The target was a P-II family nitrogen regulator.

Target sequence: MKLIIAIIRPEKLPDVKKALLDADVFRMTASNCIGSGEQKGYLEEYRGVIHEVRLLKKVRLEMAVNDSFVKTTVDAIIQGARTGSIGDGKIFILPLEEAIRIRTGERGVNAIGGASKEASKIQKKKPVEDRSMPGG

Starting nanobody, numbered sequentially along the chain: QVQLAESGGGLVQPGGSLRLSCSASGGDFIAYSMGWYRQAPGKQRELVASILGYKSRLTNYADSVKGRFTISRDNVEKRVYLEMNNLKPEDTAVYYCNALKDGVDYWGQGTQVTVSS

This is the structural model for those sequences.
């Protein structure tokens, strides 16, 4: 299990969501944030003095995924978020020691299910897409 | 790994049309997300259009080209295309074919597009 954190341009959120949904990664949490990086920020004027604002608006996406979905998730984020310019953001991939579904107490892979399905799943699974993935 | 070769660039008048083509060899073409990027002199390389991998035809466009440019792929011939209509001087750049898999980018050599009177 991995926790994927993406810091992206706010205007790219629709494109990233579209790419993630196409890759069957539809459980995500988004939050507005401000951050600094190589992008300098913008100039603003106050009482006739120009100064640089160092922090810029960003969106933070969080996705817990099973290991078989990590590469697909990364590709989808890059495809949706990339402009080629400074300030496109970063993707962080962290090991996820444990996940617990609050409603049921389910742990690990089962706690983050619904977005991750194995190729050999029994046909009784319902319209949530059955995605085949190469085994890890 | 995958090797990419672009063609179809050239000189065109404003309002004109061009079709870029990219051939891919090596690797499993249908596993790659494909795209077109461009770089004008003194500018950073920017995404123009992308088309996601095997089971998806989901496309993404830069705002500056929406409604004018169309990306498509032919998985049998292992080619990706960019139809460029209503070209503007601002579209002048070197255009690069891109393939993305497992967070790794592969690039073609580029083809020049010049939009000028």

All structures here were computed, and every change in binding reflects how a prediction model scored the variant's interface, not a measurement.

The first step was R57K, in the nanobody's CDR2, and the predicted effect was neutral. Neither arginine nor lysine made a lasting contact with the target, so the swap traded one long, positively charged side chain for another at a position that was doing little. The nanobody's L52 lost its contact with the target's A19, at no evident cost. The starting design remained the reference.

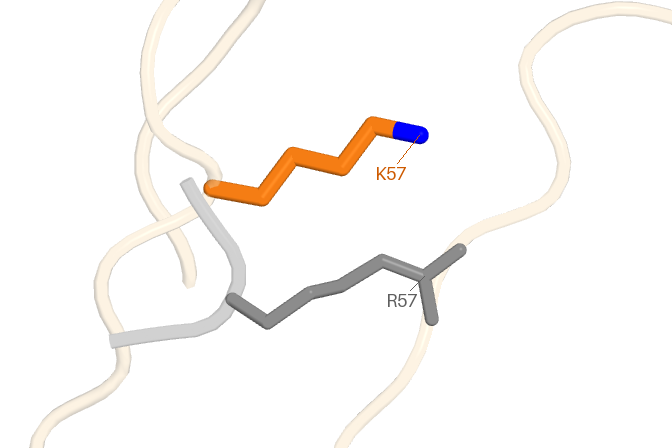
R57K, with no target residue near enough to draw; in these close-ups the old side chain is gray, the new one orange and target residues blue. In every panel, a dashed line is a polar contact in that particular model; a bond that most other predictions lack is treated as absent in the text.

The next step combined S50T in CDR2 with N98G in CDR3, and the pair was inferior by the score. In the reference, S50 lay against the target's Q79 and hydrogen bonded to it, while N98 only grazed the target's R82. The variant could not be placed on the target with confidence. Threonine keeps the hydroxyl but adds a methyl that may have crowded Q79, and glycine may have loosened the base of CDR3. Either could have been responsible, and both were dropped.

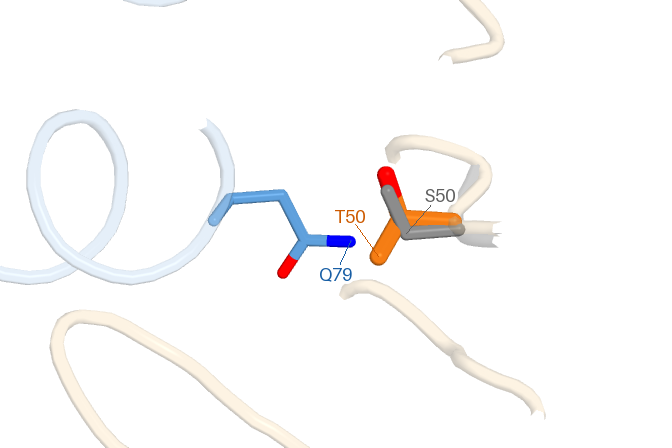
S50T beside the target's Q79, with the variant laid onto the earlier design's pose.

G103A, in CDR3, had a positive predicted effect. The glycine had made a backbone hydrogen bond to the target's D75, and alanine kept it. Over in CDR2, Y54 gained a contact with the target's A23. Since the methyl added no contact of its own, the likeliest reading is that it restricted a flexible backbone and helped hold the loop in a shape that suited D75. This design became the reference.

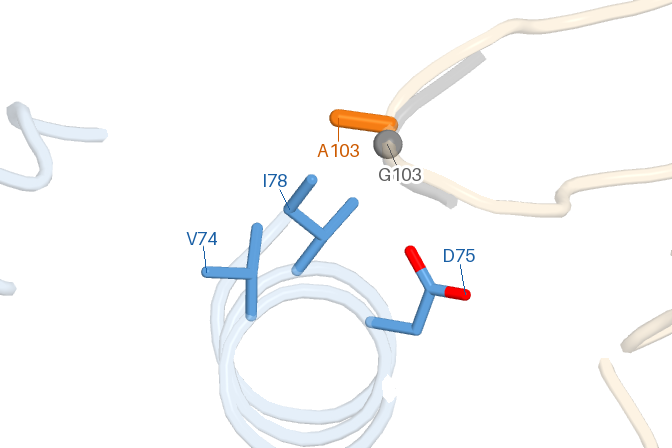
G103A next to the target's V74, D75 and I78.

Pairing L100K with A103G, both in CDR3, gave a design far inferior by the score. L100 had rested against the target's D75 and I78, and A103 had supplied the backbone bond to D75. With the swaps, no reliable binding mode emerged. Lysine might seem a good partner for an aspartate, but it also put a charge where leucine had covered the hydrophobic I78. That was a plausible cost, though the return to glycine undid the previous gain at the same time. The reference kept L100 and A103.

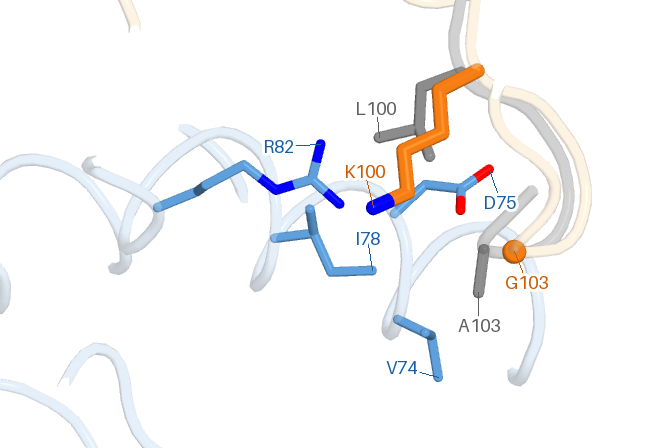
L100K and A103G near the target's V74, D75, I78 and R82, with the variant laid onto the earlier design's pose.

For L52F, in CDR2, the predicted effect was strongly positive. In the reference, leucine touched the target's D22 and Q79. Phenylalanine kept both and also reached A19 and A76, spanning two helices of the target. Alanines leave a shallow, nonpolar surface on a helix, and a broad ring probably covered it better than leucine could.

The surrounding contacts shifted too. The nanobody's L47 settled against the target's T83, and S56 gained a backbone hydrogen bond to D22. S50 no longer lay closely against Q79, though it kept its hydrogen bond, and L100 lost its contact with D75. The design carrying F52 and A103 became the reference.

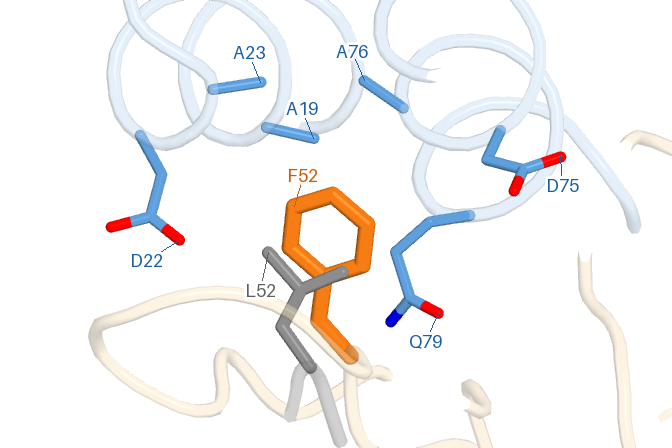
L52F among the target's A19, D22, A23, D75, A76 and Q79.

S50K in CDR2 and L100F in CDR3 came next, with a strongly negative predicted effect. The nanobody was modelled in a different pose altogether. Where S50 had hydrogen bonded to the target's Q79, K50 formed a salt bridge with D22 and sat close to the like charge of K18. Residue 100 left the target's I78 for D15 and K18. Both new side chains were larger than the old ones, so one or both may not have fitted the original arrangement. A new salt bridge meant little when the established contacts were given up, and neither swap was kept.

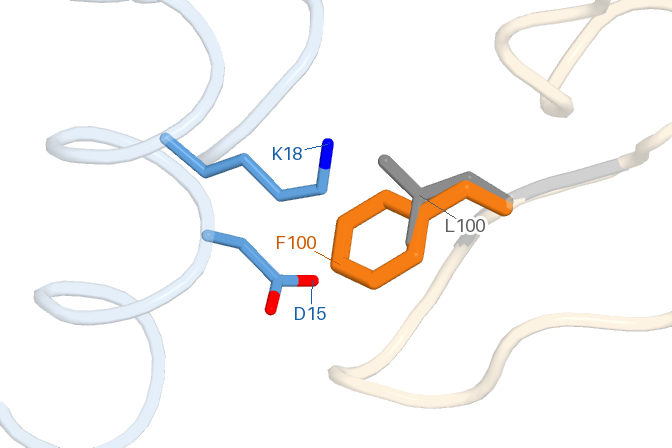
L100F by the target's D15 and K18, with the old binder laid onto the new pose.

With S33A in CDR1 and R57L in CDR2, the design was much inferior by the score. S33 had only brushed the target's Q79, and R57 was just within reach of D22, yet the variant had no dependable placement on the target. Such light contacts did not explain so large a loss. Removing a hydroxyl or a charge may have affected the nanobody's own loops, but the two swaps could not be separated. The reference stood.

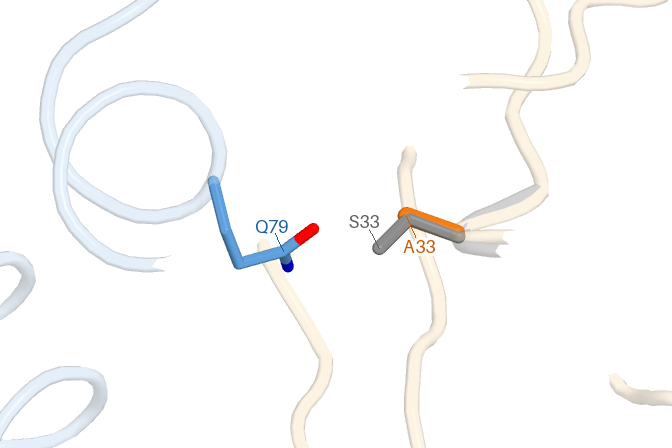
S33A near the target's Q79, with the variant laid onto the earlier design's pose.

The following step joined F52Y in CDR2 to D102S in CDR3, and its predicted effect was sharply negative. F52 had covered the target's A19, D22, A76 and Q79. D102 had lain against the target's K71 and formed a salt bridge with it, and its backbone had bonded to D75 despite the nearness of the two acidic side chains. The variant's position on the target was uncertain. Serine would relieve that repulsion but give up the salt bridge, while tyrosine would bring a hydroxyl to a partly nonpolar patch. Either might have done the damage, and both were discarded.

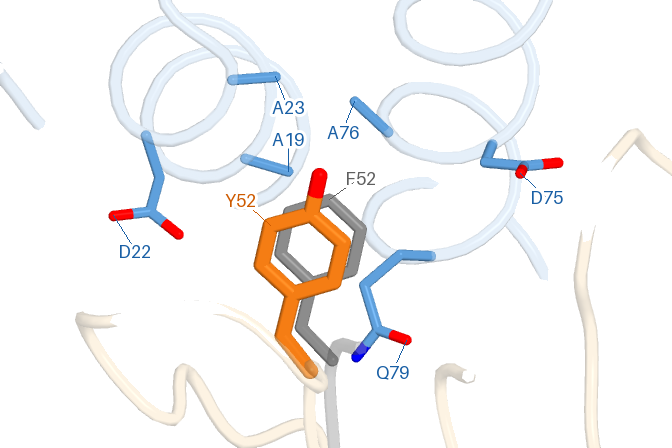
F52Y with the target's A19, D22, A23, D75, A76 and Q79.

I51T in CDR2, together with A103G in CDR3, proved far inferior by the score. I51 had made only marginal contact with the target's Q79, A103 had held the backbone bond to D75, and the model could not settle on a pose for the variant. Residue 51 usually points into a nanobody's core, so a polar threonine may have weakened the support beneath CDR2. Glycine at 103 had already been less favorable than alanine, but its share of this loss was unknown. The reference was unchanged.

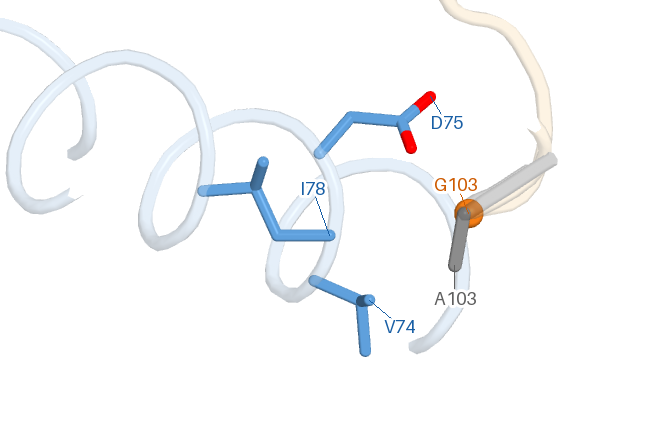
A103G alongside the target's V74, D75 and I78.

T59S, in CDR2, left the score essentially level. Threonine and serine each just skimmed the target's Q79, so the lost methyl apparently contributed little. The reference retained T59.

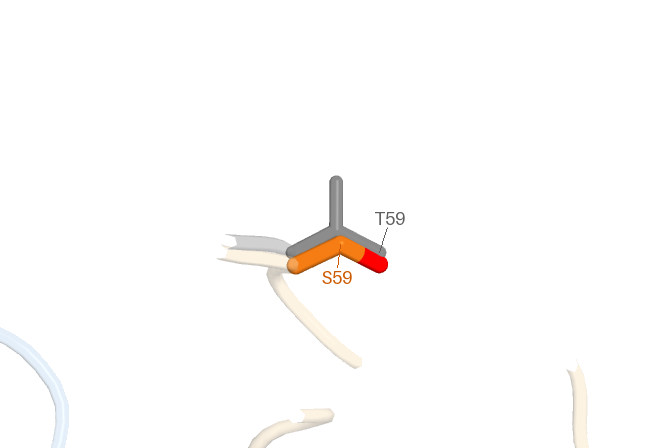
T59S, with no target residue close enough to be drawn.

The predicted effect of F52A, in CDR2, was strongly negative. Without the ring that had spanned the target's A19, D22, A76 and Q79, the nanobody could no longer be docked convincingly. This swap was made alone, so it gave a clean comparison at position 52: phenylalanine was well ahead of both leucine and alanine, consistent with a need for enough nonpolar surface to bridge the two helices. F52 stayed.

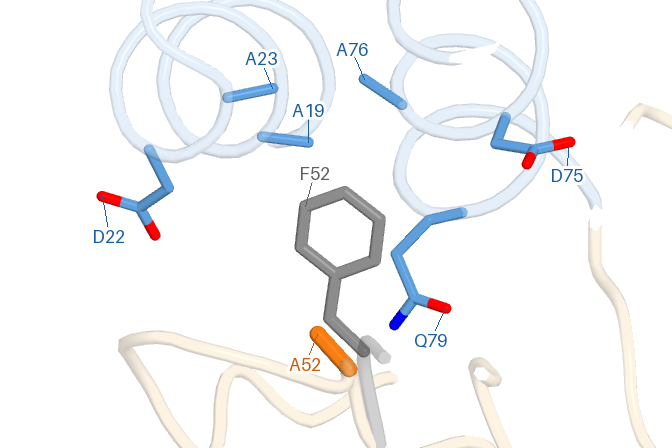
F52A facing the target's A19, D22, A23, D75, A76 and Q79.

D28I, in CDR1, had no appreciable predicted effect. Neither side chain engaged the target consistently, which probably explains why even a change from charged to hydrophobic went unnoticed. The swap was not carried forward.

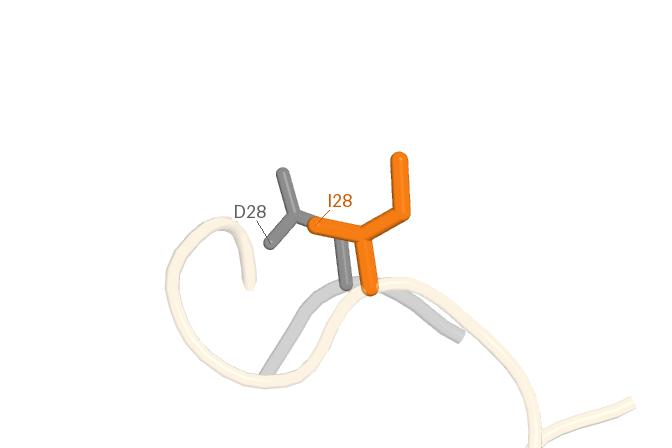
D28I, with no target residue within drawing range.

R57K was then tried on the reference carrying F52 and A103, and it was inferior by the score. Arginine and lysine both made only glancing contact with the target's D22, but the neighboring nanobody residue, L58, lost its own contact with D22. The same swap had been neutral in the starting design. Position 57 may have come to matter more as CDR2 engaged D22 more closely, though its direct contacts did not account for the difference. R57 was kept.

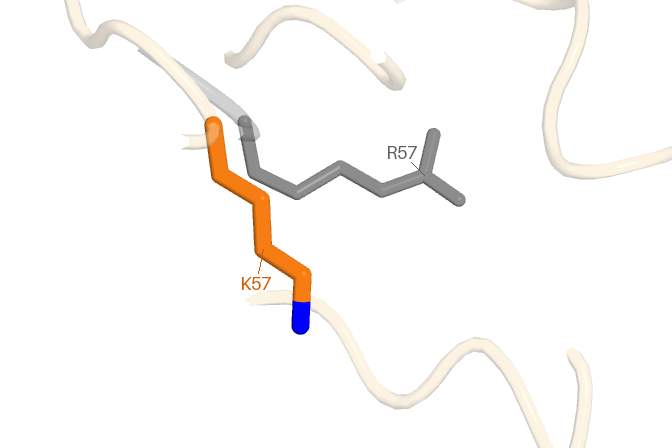
R57K, with no target residue near enough to appear.

S56D, also in CDR2, had a negative predicted effect. Serine had made two kinds of hydrogen bond to the target's D22, one of them involving backbone. Aspartate lost both and pressed its own negative charge against D22. The nanobody's F52 picked up a contact with the target's A23, but this apparently did not offset the lost bonds and the likely repulsion. The reference kept its serine.

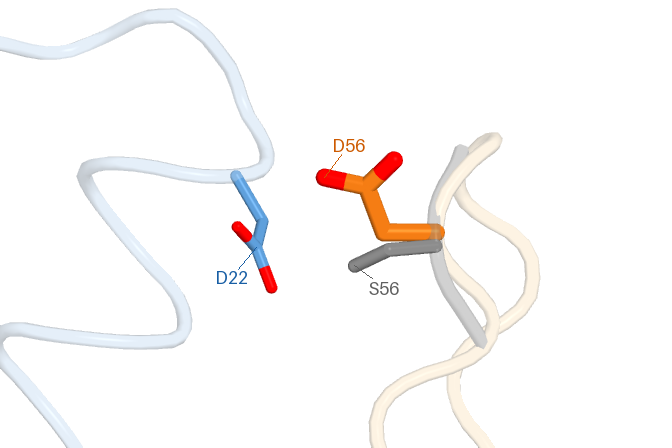
S56D against the target's D22.

Y54D, in the same loop, came out far inferior by the score. In the reference, the tyrosine leaned on the target's T72, whereas aspartate found no stable partner. The backbone hydrogen bond between the nanobody's L58 and the target's Q79 also disappeared, suggesting that the disturbance spread along CDR2. An added negative charge may also have been unwelcome on a loop facing D22 and D75. The swap was rejected.

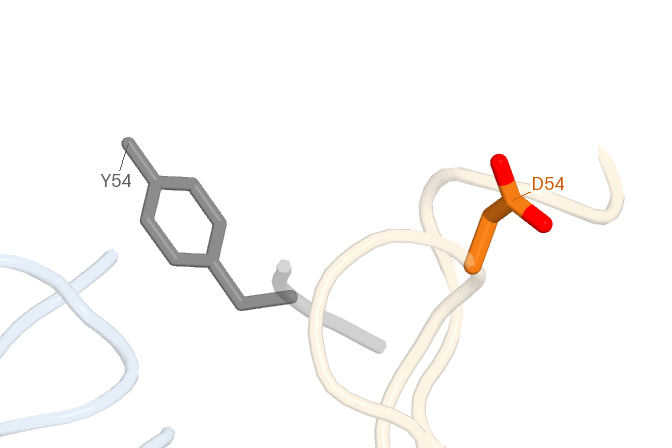
Y54D, with the old binder laid onto the new pose and no target residue close enough to draw.

For S56A and L58A, made together in CDR2, the predicted effect was positive. A56 gave up serine's hydrogen bonds to the target's D22 and only grazed that residue. A58 lost leucine's side-chain contact with D22, but it still touched K18 and A19, kept the backbone bond to Q79 and added one to D22.

Elsewhere, S33 closed onto the target's Q79 and S50 gained backbone-mediated hydrogen bonds with it, while F52 lost contact with A19. The smaller side chains may have let the loop sit closer, so that its backbone could do more of the bonding. Neither swap could be credited alone, but the pair showed that the hydroxyl at 56 was dispensable in this setting. This design became the reference.

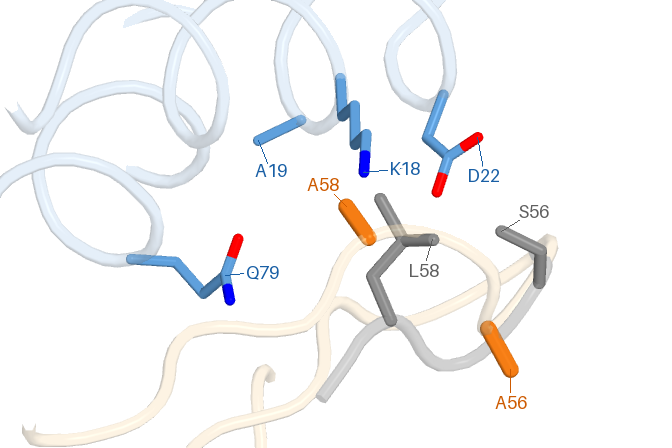
L58A and S56A beside the target's K18, A19, D22 and Q79.

That design was the best of the run. It carried L52F, S56A, L58A and G103A, was far superior to the start by the score, and had a confidently predicted interface.

Final nanobody sequence: QVQLAESGGGLVQPGGSLRLSCSASGGDFIAYSMGWYRQAPGKQRELVASIFGYKARATNYADSVKGRFTISRDNVEKRVYLEMNNLKPEDTAVYYCNALKDAVDYWGQGTQVTVSS

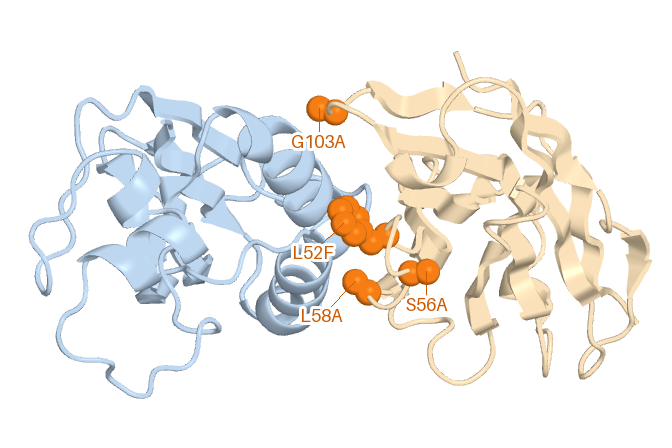
The whole final complex, with the target pale blue, the nanobody pale orange and the side chains that differ from the start as orange spheres.

For this target, the predictions favored a binder that lay across two helices, with a large nonpolar ring at position 52. In the final model, F52 covered the target's D22, A23, D75, A76 and Q79. Around it, small side chains and an accessible backbone suited the surface. The nanobody's S33 and S50 met Q79, alanine served at 56 and 58, and backbone hydrogen bonds tied R57 to D22 and A58 to both D22 and Q79. At the edge of that loop, K55 formed a salt bridge with the target's D24.

In CDR3, the favored arrangement had a leucine at 100 on the target's I78, an alanine at 103 bonding through its backbone to D75, and aspartates at 102 and 105 paired with the target's K71 and R82. The framework contributed as well: Y37 engaged the target's R82, L47 bonded backbone to backbone with T83, and N60 bonded to K12 and to the backbone of Q79, G80 and R82. The salt bridges and framework contacts were features of the model that no single swap tested.

The predictions argued against shrinking residue 52, putting aspartate at 54 or 56, returning to glycine at 103, and replacing R57 once F52 and A103 were in place. Larger side chains at 50 and replacements for L100 also fared poorly, though only in paired swaps, so those warnings were less certain. The swaps tried at 28 and 59, where there was little or no contact with the target, made no predicted difference.